The surface covered by this nanobody lay along a helix, a loop and a strand near the C-terminus of an archaeal S-adenosylmethionine decarboxylase, and extended to a patch near its N-terminus.

The target sequence was: MYFQTVILYCQVNEIPTPQEAESLLLQISERLSLIAIAPPEVFIYPHPERAYLIILPIGQSHLSFETWPETRTIRILIDSCKEIDVSILKEEIVKYFSTQTLKIEEMVTRWP

The starting nanobody, numbered sequentially rather than by an antibody scheme, was: QVQLVESGGGLAKPGGSLRLSCVATGTTRRIGLMGWYRQAPGKDRELVAEIALSGRAKYADSVKGRFTISRDDAKNAVYLQMSDLKSEDTAVYYCNIQLLEDGEYEVESTDYWGQGTRVTVSS

Modelled complex:
Amino acid sequence: MYFQTVILYCQVNEIPTPQEAESLLLQISERLSLIAIAPPEVFIYPHPERAYLIILPIGQSHLSFETWPETRTIRILIDSCKEIDVSILKEEIVKYFSTQTLKIEEMVTRWP
Amino acid sequence: QVQLVESGGGLAKPGGSLRLSCVATGTTRRIGLMGWYRQAPGKDRELVAEIALSGRAKYADSVKGRFTISRDDAKNAVYLQMSDLKSEDTAVYYCNIQLLEDGEYEVESTDYWGQGTRVTVSS
């Protein structure tokens, strides 16, 4: 069984609104050929900075989009039982944001 | 050596139009964000407009509906079409570009600034 986790960190000049991030996350899932099985759901953290989390369920896994306004950081996490093309993910983020720095980490596991 | 060549500034009457241009030379690196900033005498430099690699643009409230930013990546150029100019638009306008260093698993960026071009709007 194939499992892949991809984590992208990006420092940007301006954190997107939840509506902008929701649209971007749906666009990313489409470009990666990941089939959404439910609408994305937005959660606003109770802190004054109004950081947020978006979760998009896909076939037997999920995508998430998180923000840290205090450091102008976004974090995207993708869990998948399909191979993820990280170059597509990177390109979508670089095209969308005023990226100061970006880093991708990934883990691939075959189980059992 | 990276150089930004700005042009298109000068004198305009209220209600007039100007088109600013900025061309980056001396690099083969991909350009991410491109933008225009301005600084009036006695004031801080402020963002006027910026345009991402995707073509997504953002404008200062004071220029929305009057100014249009565009980019031509084949020429490494960014433009600012300024219409319905007002005396409040008088400033030195600076081009800014973000050069990218792309790796497979990382991206870093560096900002470069033009020398500035003066725009004067007077009756």

Every structure and binding outcome here came from modelling, not measurement. Each mutant was compared with its parent, the best design up to that point.

We began in CDR3 with E106D, where the binder's Glu106 only grazed target Leu102 and Lys103. Predicted binding was essentially unchanged, and the parent stayed. The shorter aspartate brushed those residues and Lys90, apparently contributing just as little.

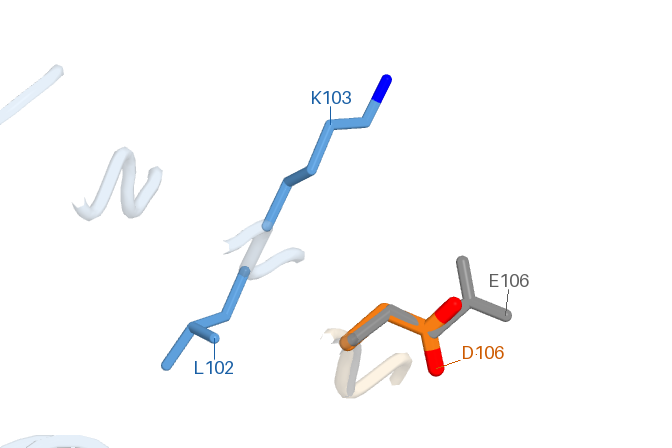
E106D near target Leu102 and Lys103, with the old side chain gray, the new one orange and target residues blue. Only one of the repeated predictions is pictured each time, with dashes for its possible hydrogen bonds; the description keeps to bonds found in a majority of the models.

R30F replaced a CDR1 arginine that formed a salt bridge with target Glu91. This mutant was far less likely to bind, by the model, and was dropped. No reliable binding pose emerged, perhaps because an uncharged ring could not replace the ion pair.

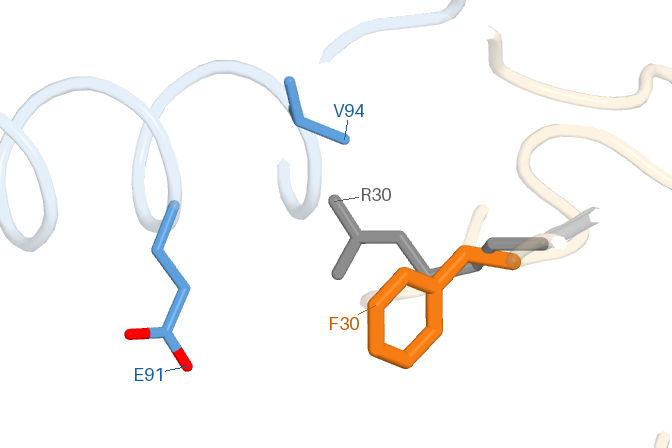
R30F beside target Glu91 and Val94.

In CDR2, S54R changed a serine that packed against target Lys95 and hydrogen-bonded to its backbone. Predicted binding was weaker, so serine stayed. Arginine reached target Gln27 and Glu92 and lay against Lys95 and Tyr96, but the backbone bonds disappeared. Accommodating so long a side chain probably cost more than its new salt bridge returned.

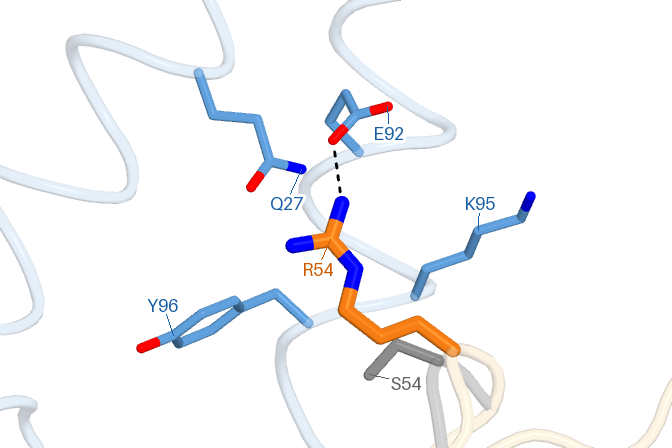
S54R among target Gln27, Glu92, Lys95 and Tyr96.

D102E lengthened a CDR3 aspartate that scarcely reached target Lys90. The mutant was predicted to bind more tightly and became the parent. Glutamate formed a salt bridge with Lys90, and that extra reach seemingly outweighed sitting near the like-charged target Glu91.

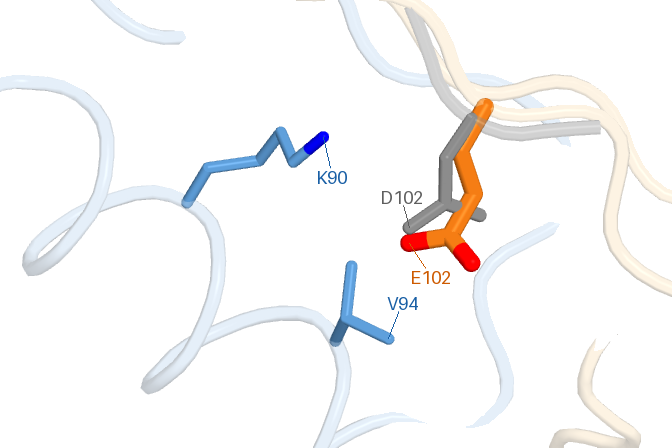
D102E with target Lys90 and Val94.

E106I returned to the binder glutamate that skimmed target Leu102 and Lys103. Predicted binding held about level, and the mutation was not kept. Isoleucine just brushed Leu102, while binder Glu108 lost its packing against target Thr101 at little apparent cost.

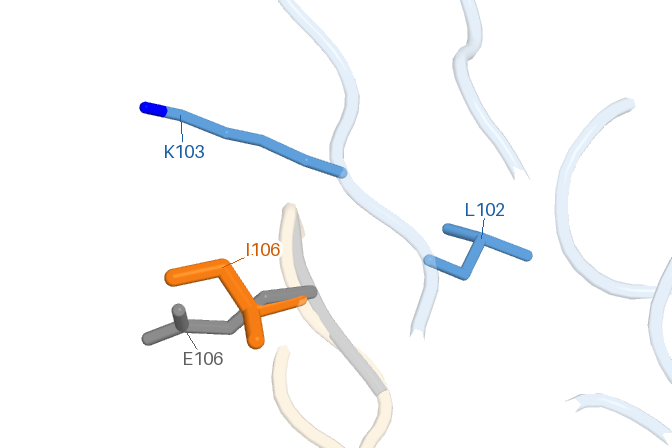
E106I near target Leu102 and Lys103.

R30G/R56E/S109G touched all three CDRs. Arg30 had paired with target Glu91, Arg56 had rested on Tyr96 and bonded to its backbone, and Ser109 had hydrogen-bonded to the backbone of Thr99 and Gln100. Predicted binding was far weaker, and all three were discarded. The model found no convincing pose. Removing two positive charges near target acids was a plausible cause, though the mutations could not be separated.

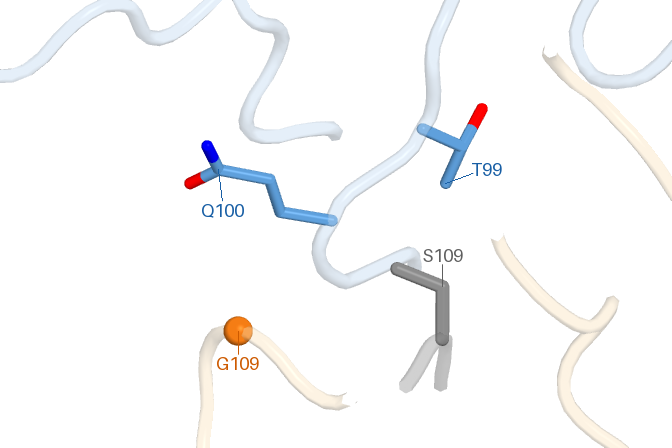
S109G by target Thr99 and Gln100, with the mutant overlaid on the parent's pose.

R30P put proline in place of the arginine paired with target Glu91. The mutant was predicted to bind far more weakly, and arginine remained. Proline held no stable contact with the target. Since a flat aromatic ring had fared similarly, the missing salt bridge was the simplest shared explanation.

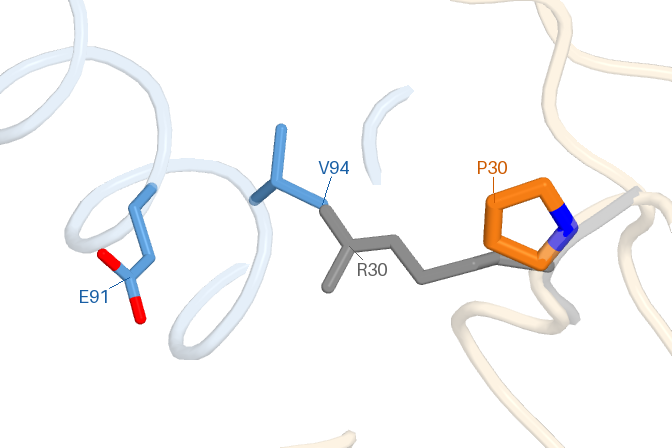
R30P beside target Glu91 and Val94.

With E106W, a bulky ring replaced the binder glutamate at the fringe of target Leu102 and Lys103. The mutant was about as likely to bind, by the model, and the parent stood. Even tryptophan only grazed those residues and Lys90, suggesting that this side chain pointed largely away from the interface.

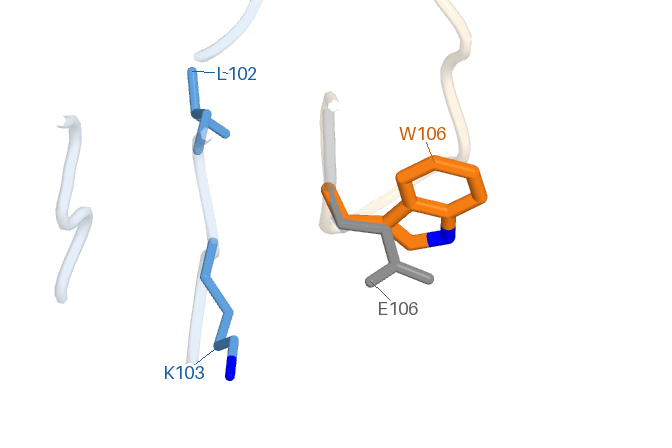
E106W near target Leu102 and Lys103.

S54G removed the serine side chain that packed against target Lys95 and bonded to its backbone. Predicted binding was stronger, making this the new parent. Glycine kept the main-chain hydrogen bond to Lys95, and binder Arg56 gained a salt bridge with target Glu20 that its parent lacked. CDR2 may have settled into a better position.

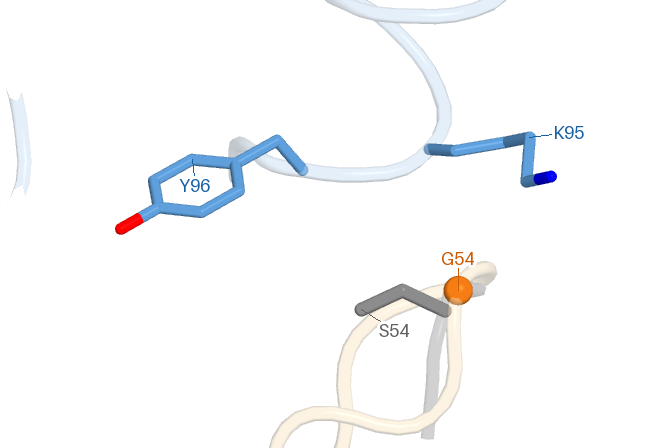
S54G with target Lys95 and Tyr96.

Next came L33G/L53I/G54N. Leu33 in CDR1 had packed against target Ser98, Leu53 had leaned on Lys95, and Gly54 had bonded to that lysine's backbone. The mutant was more likely to bind, by the model, and all three were carried forward.

Gly33 hardly touched Ser98, but Ile53 packed against both Val94 and Lys95 and added a backbone bond to Lys95. Asn54 kept its own backbone bond and added packing there. Elsewhere, binder Glu50 bonded to target Asn13, binder Lys58 switched its salt bridge from Glu14 to Glu20, and binder Tyr105 left Val86. A closer fit to the helix end may have helped, but no single mutation could be credited.

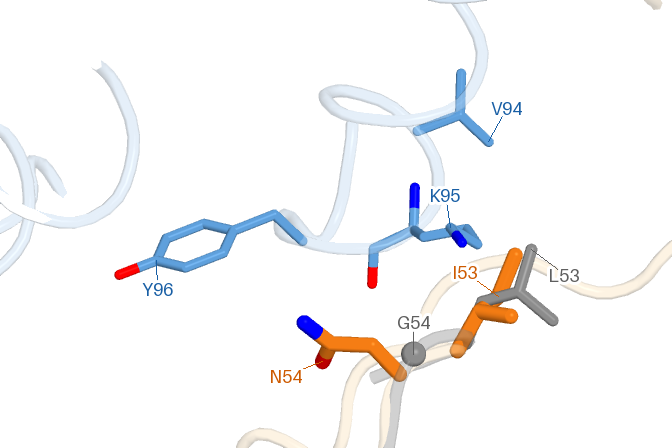
L53I/G54N against target Val94, Lys95 and Tyr96.

E50S/K58S/S109M changed three polar contacts. Glu50 had bonded to target Asn13 while sitting near the like-charged Glu14, and Lys58 had packed against Glu14 and paired with Glu20. Ser109 had packed against Gln100 and bonded to the Thr99 and Gln100 backbone. The mutant was predicted to bind more weakly and was set aside.

Ser50 merely brushed Ser98, Ser58 hydrogen-bonded to Glu14, and Met109 kept only the packing. Binder Arg56 and Gln98 also lost their bonds to the target backbone. Together, these polar losses probably outweighed any relief of charge repulsion.

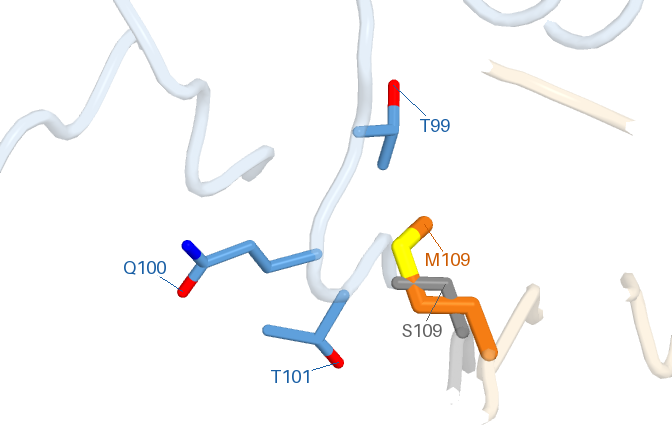
S109M by target Thr99, Gln100 and Thr101.

In G33L/K58F/Y105R, the old Gly33 had barely met target Ser98, and Lys58 had contacted Glu14 and Glu20. Tyr105 in CDR3 had packed against and hydrogen-bonded to target Ile104 and Glu106. Predicted binding came out weaker, leaving the parent in place.

Leu33 packed against Asn13 and Ser98, while Arg105 kept the Ile104 contacts, reached Val86 and formed a salt bridge with target Glu106. However, Phe58 retained only the Glu14 packing, and binder Gln98 lost its hold on Ser98 and Thr99. Those losses echoed the previous mutant and may have explained the decline.

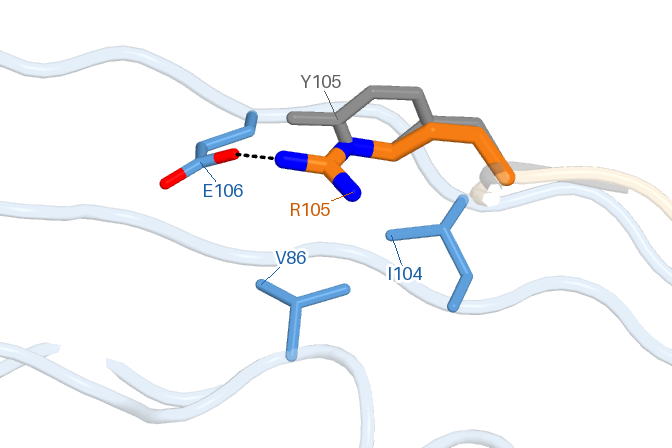
Y105R with target Val86, Ile104 and Glu106.

S109G, now alone, removed the serine side chain that packed against target Gln100 and bonded to the Thr99 and Gln100 backbone. Predicted binding barely moved, and serine was retained. Glycine preserved the main-chain bond to Gln100. Binder Val107 gained packing against Val94, perhaps offsetting the loss of binder Glu102's salt bridge and some Gln98 packing. This pointed toward the arginine mutations as the trouble in R30G/R56E/S109G, although the parent differed.

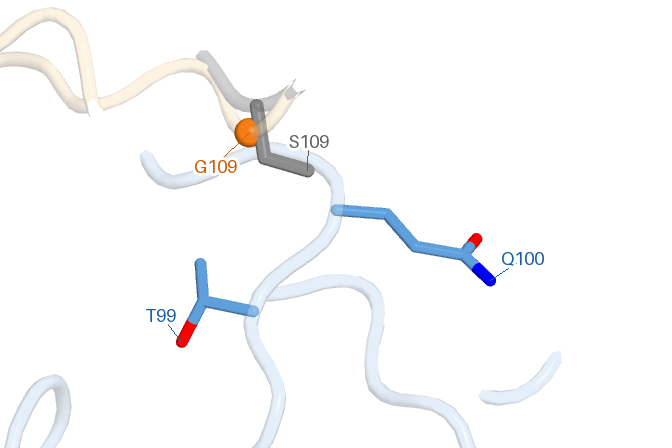
S109G by target Thr99 and Gln100.

E50D/Y105H/E106H altered the binder's Asn13 partner, its tyrosine lying on target Ile104 and Glu106, and its glutamate skirting Leu102 and Lys103. The mutant was predicted to bind about as tightly as the parent, which stayed. Asp50 bonded to target Ser98 instead, and His106 remained peripheral. His105 kept both hydrogen bonds and the Ile104 packing, so the smaller ring apparently did much of tyrosine's job.

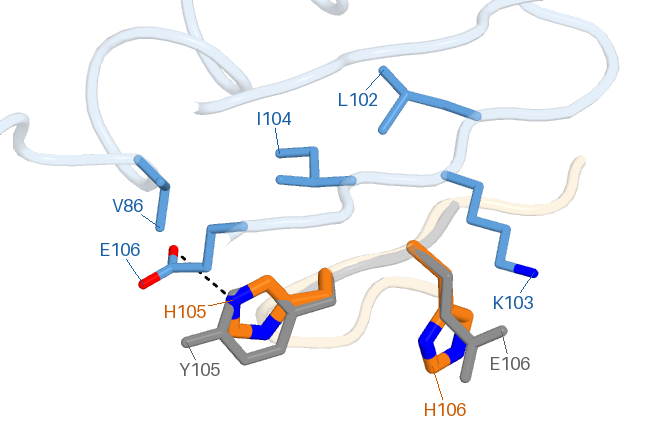
Y105H/E106H with target Val86, Leu102, Lys103, Ile104 and Glu106.

I53F enlarged the CDR2 isoleucine that packed against target Val94 and Lys95 and bonded to the Lys95 backbone. By the model, this mutant was less likely to bind, and isoleucine stayed. Phenylalanine kept only the Lys95 packing, and binder Lys58 swung from Glu20 back to Glu14. The ring was probably too bulky to let the loop sit snugly.

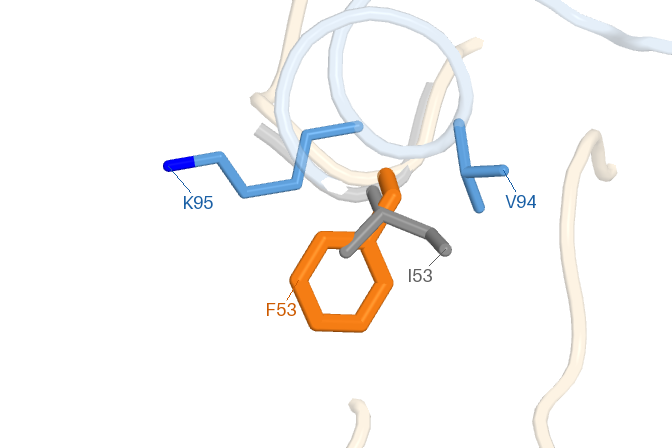
I53F against target Val94 and Lys95.

E108Y replaced a CDR3 glutamate that packed against and hydrogen-bonded to target Thr101. Predicted binding was much the same, and the mutation was not adopted. Tyrosine kept the packing without the hydrogen bond, suggesting that the bond was dispensable.

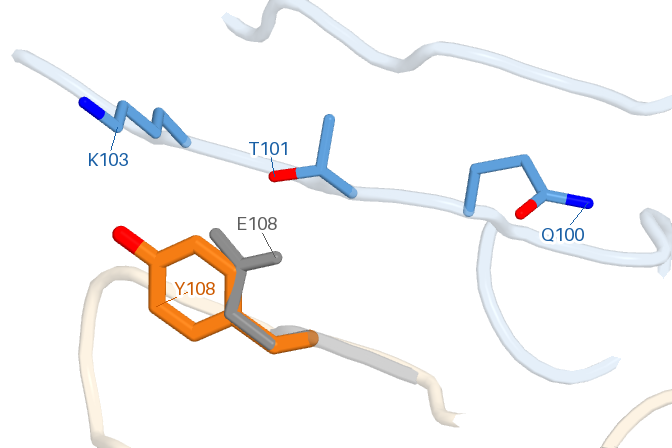
E108Y near target Gln100, Thr101 and Lys103.

The best design overall carried L33G/L53I/S54N/D102E. It was predicted to bind far more tightly than the starting nanobody, with a confidently modelled interface.

Its sequence was: QVQLVESGGGLAKPGGSLRLSCVATGTTRRIGGMGWYRQAPGKDRELVAEIAINGRAKYADSVKGRFTISRDDAKNAVYLQMSDLKSEDTAVYYCNIQLLEEGEYEVESTDYWGQGTRVTVSS

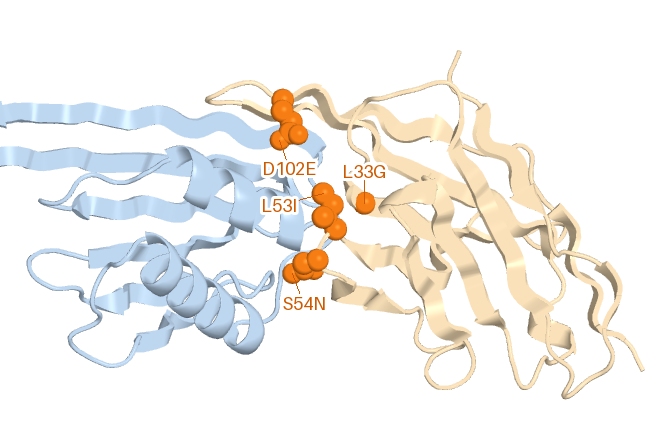
The final complex, with the target pale blue, the binder pale orange and side chains differing from the start as orange spheres.

So what did this target want? The predictions favored charge pairing across its helix: binder Arg30 for target Glu91 above all, and a glutamate at binder 102 long enough to reach Lys90. Around target Val94 and Lys95, they favored a branched aliphatic residue at binder 53 and a compact one at 54, preserving backbone hydrogen bonds. Binder Arg56 and Lys58 suited the acidic Glu20, though neither was tested alone.

Along the target strand, the favored designs kept main-chain pairing from binder 105, 107 and 109 to Ile104, Leu102 and Gln100. Binder 106 accepted varied side chains, while 108 tolerated tyrosine and 109 glycine. The predictions argued against removing Arg30, placing phenylalanine at 53 or arginine at 54, and trading backbone hydrogen bonds for new side-chain contacts.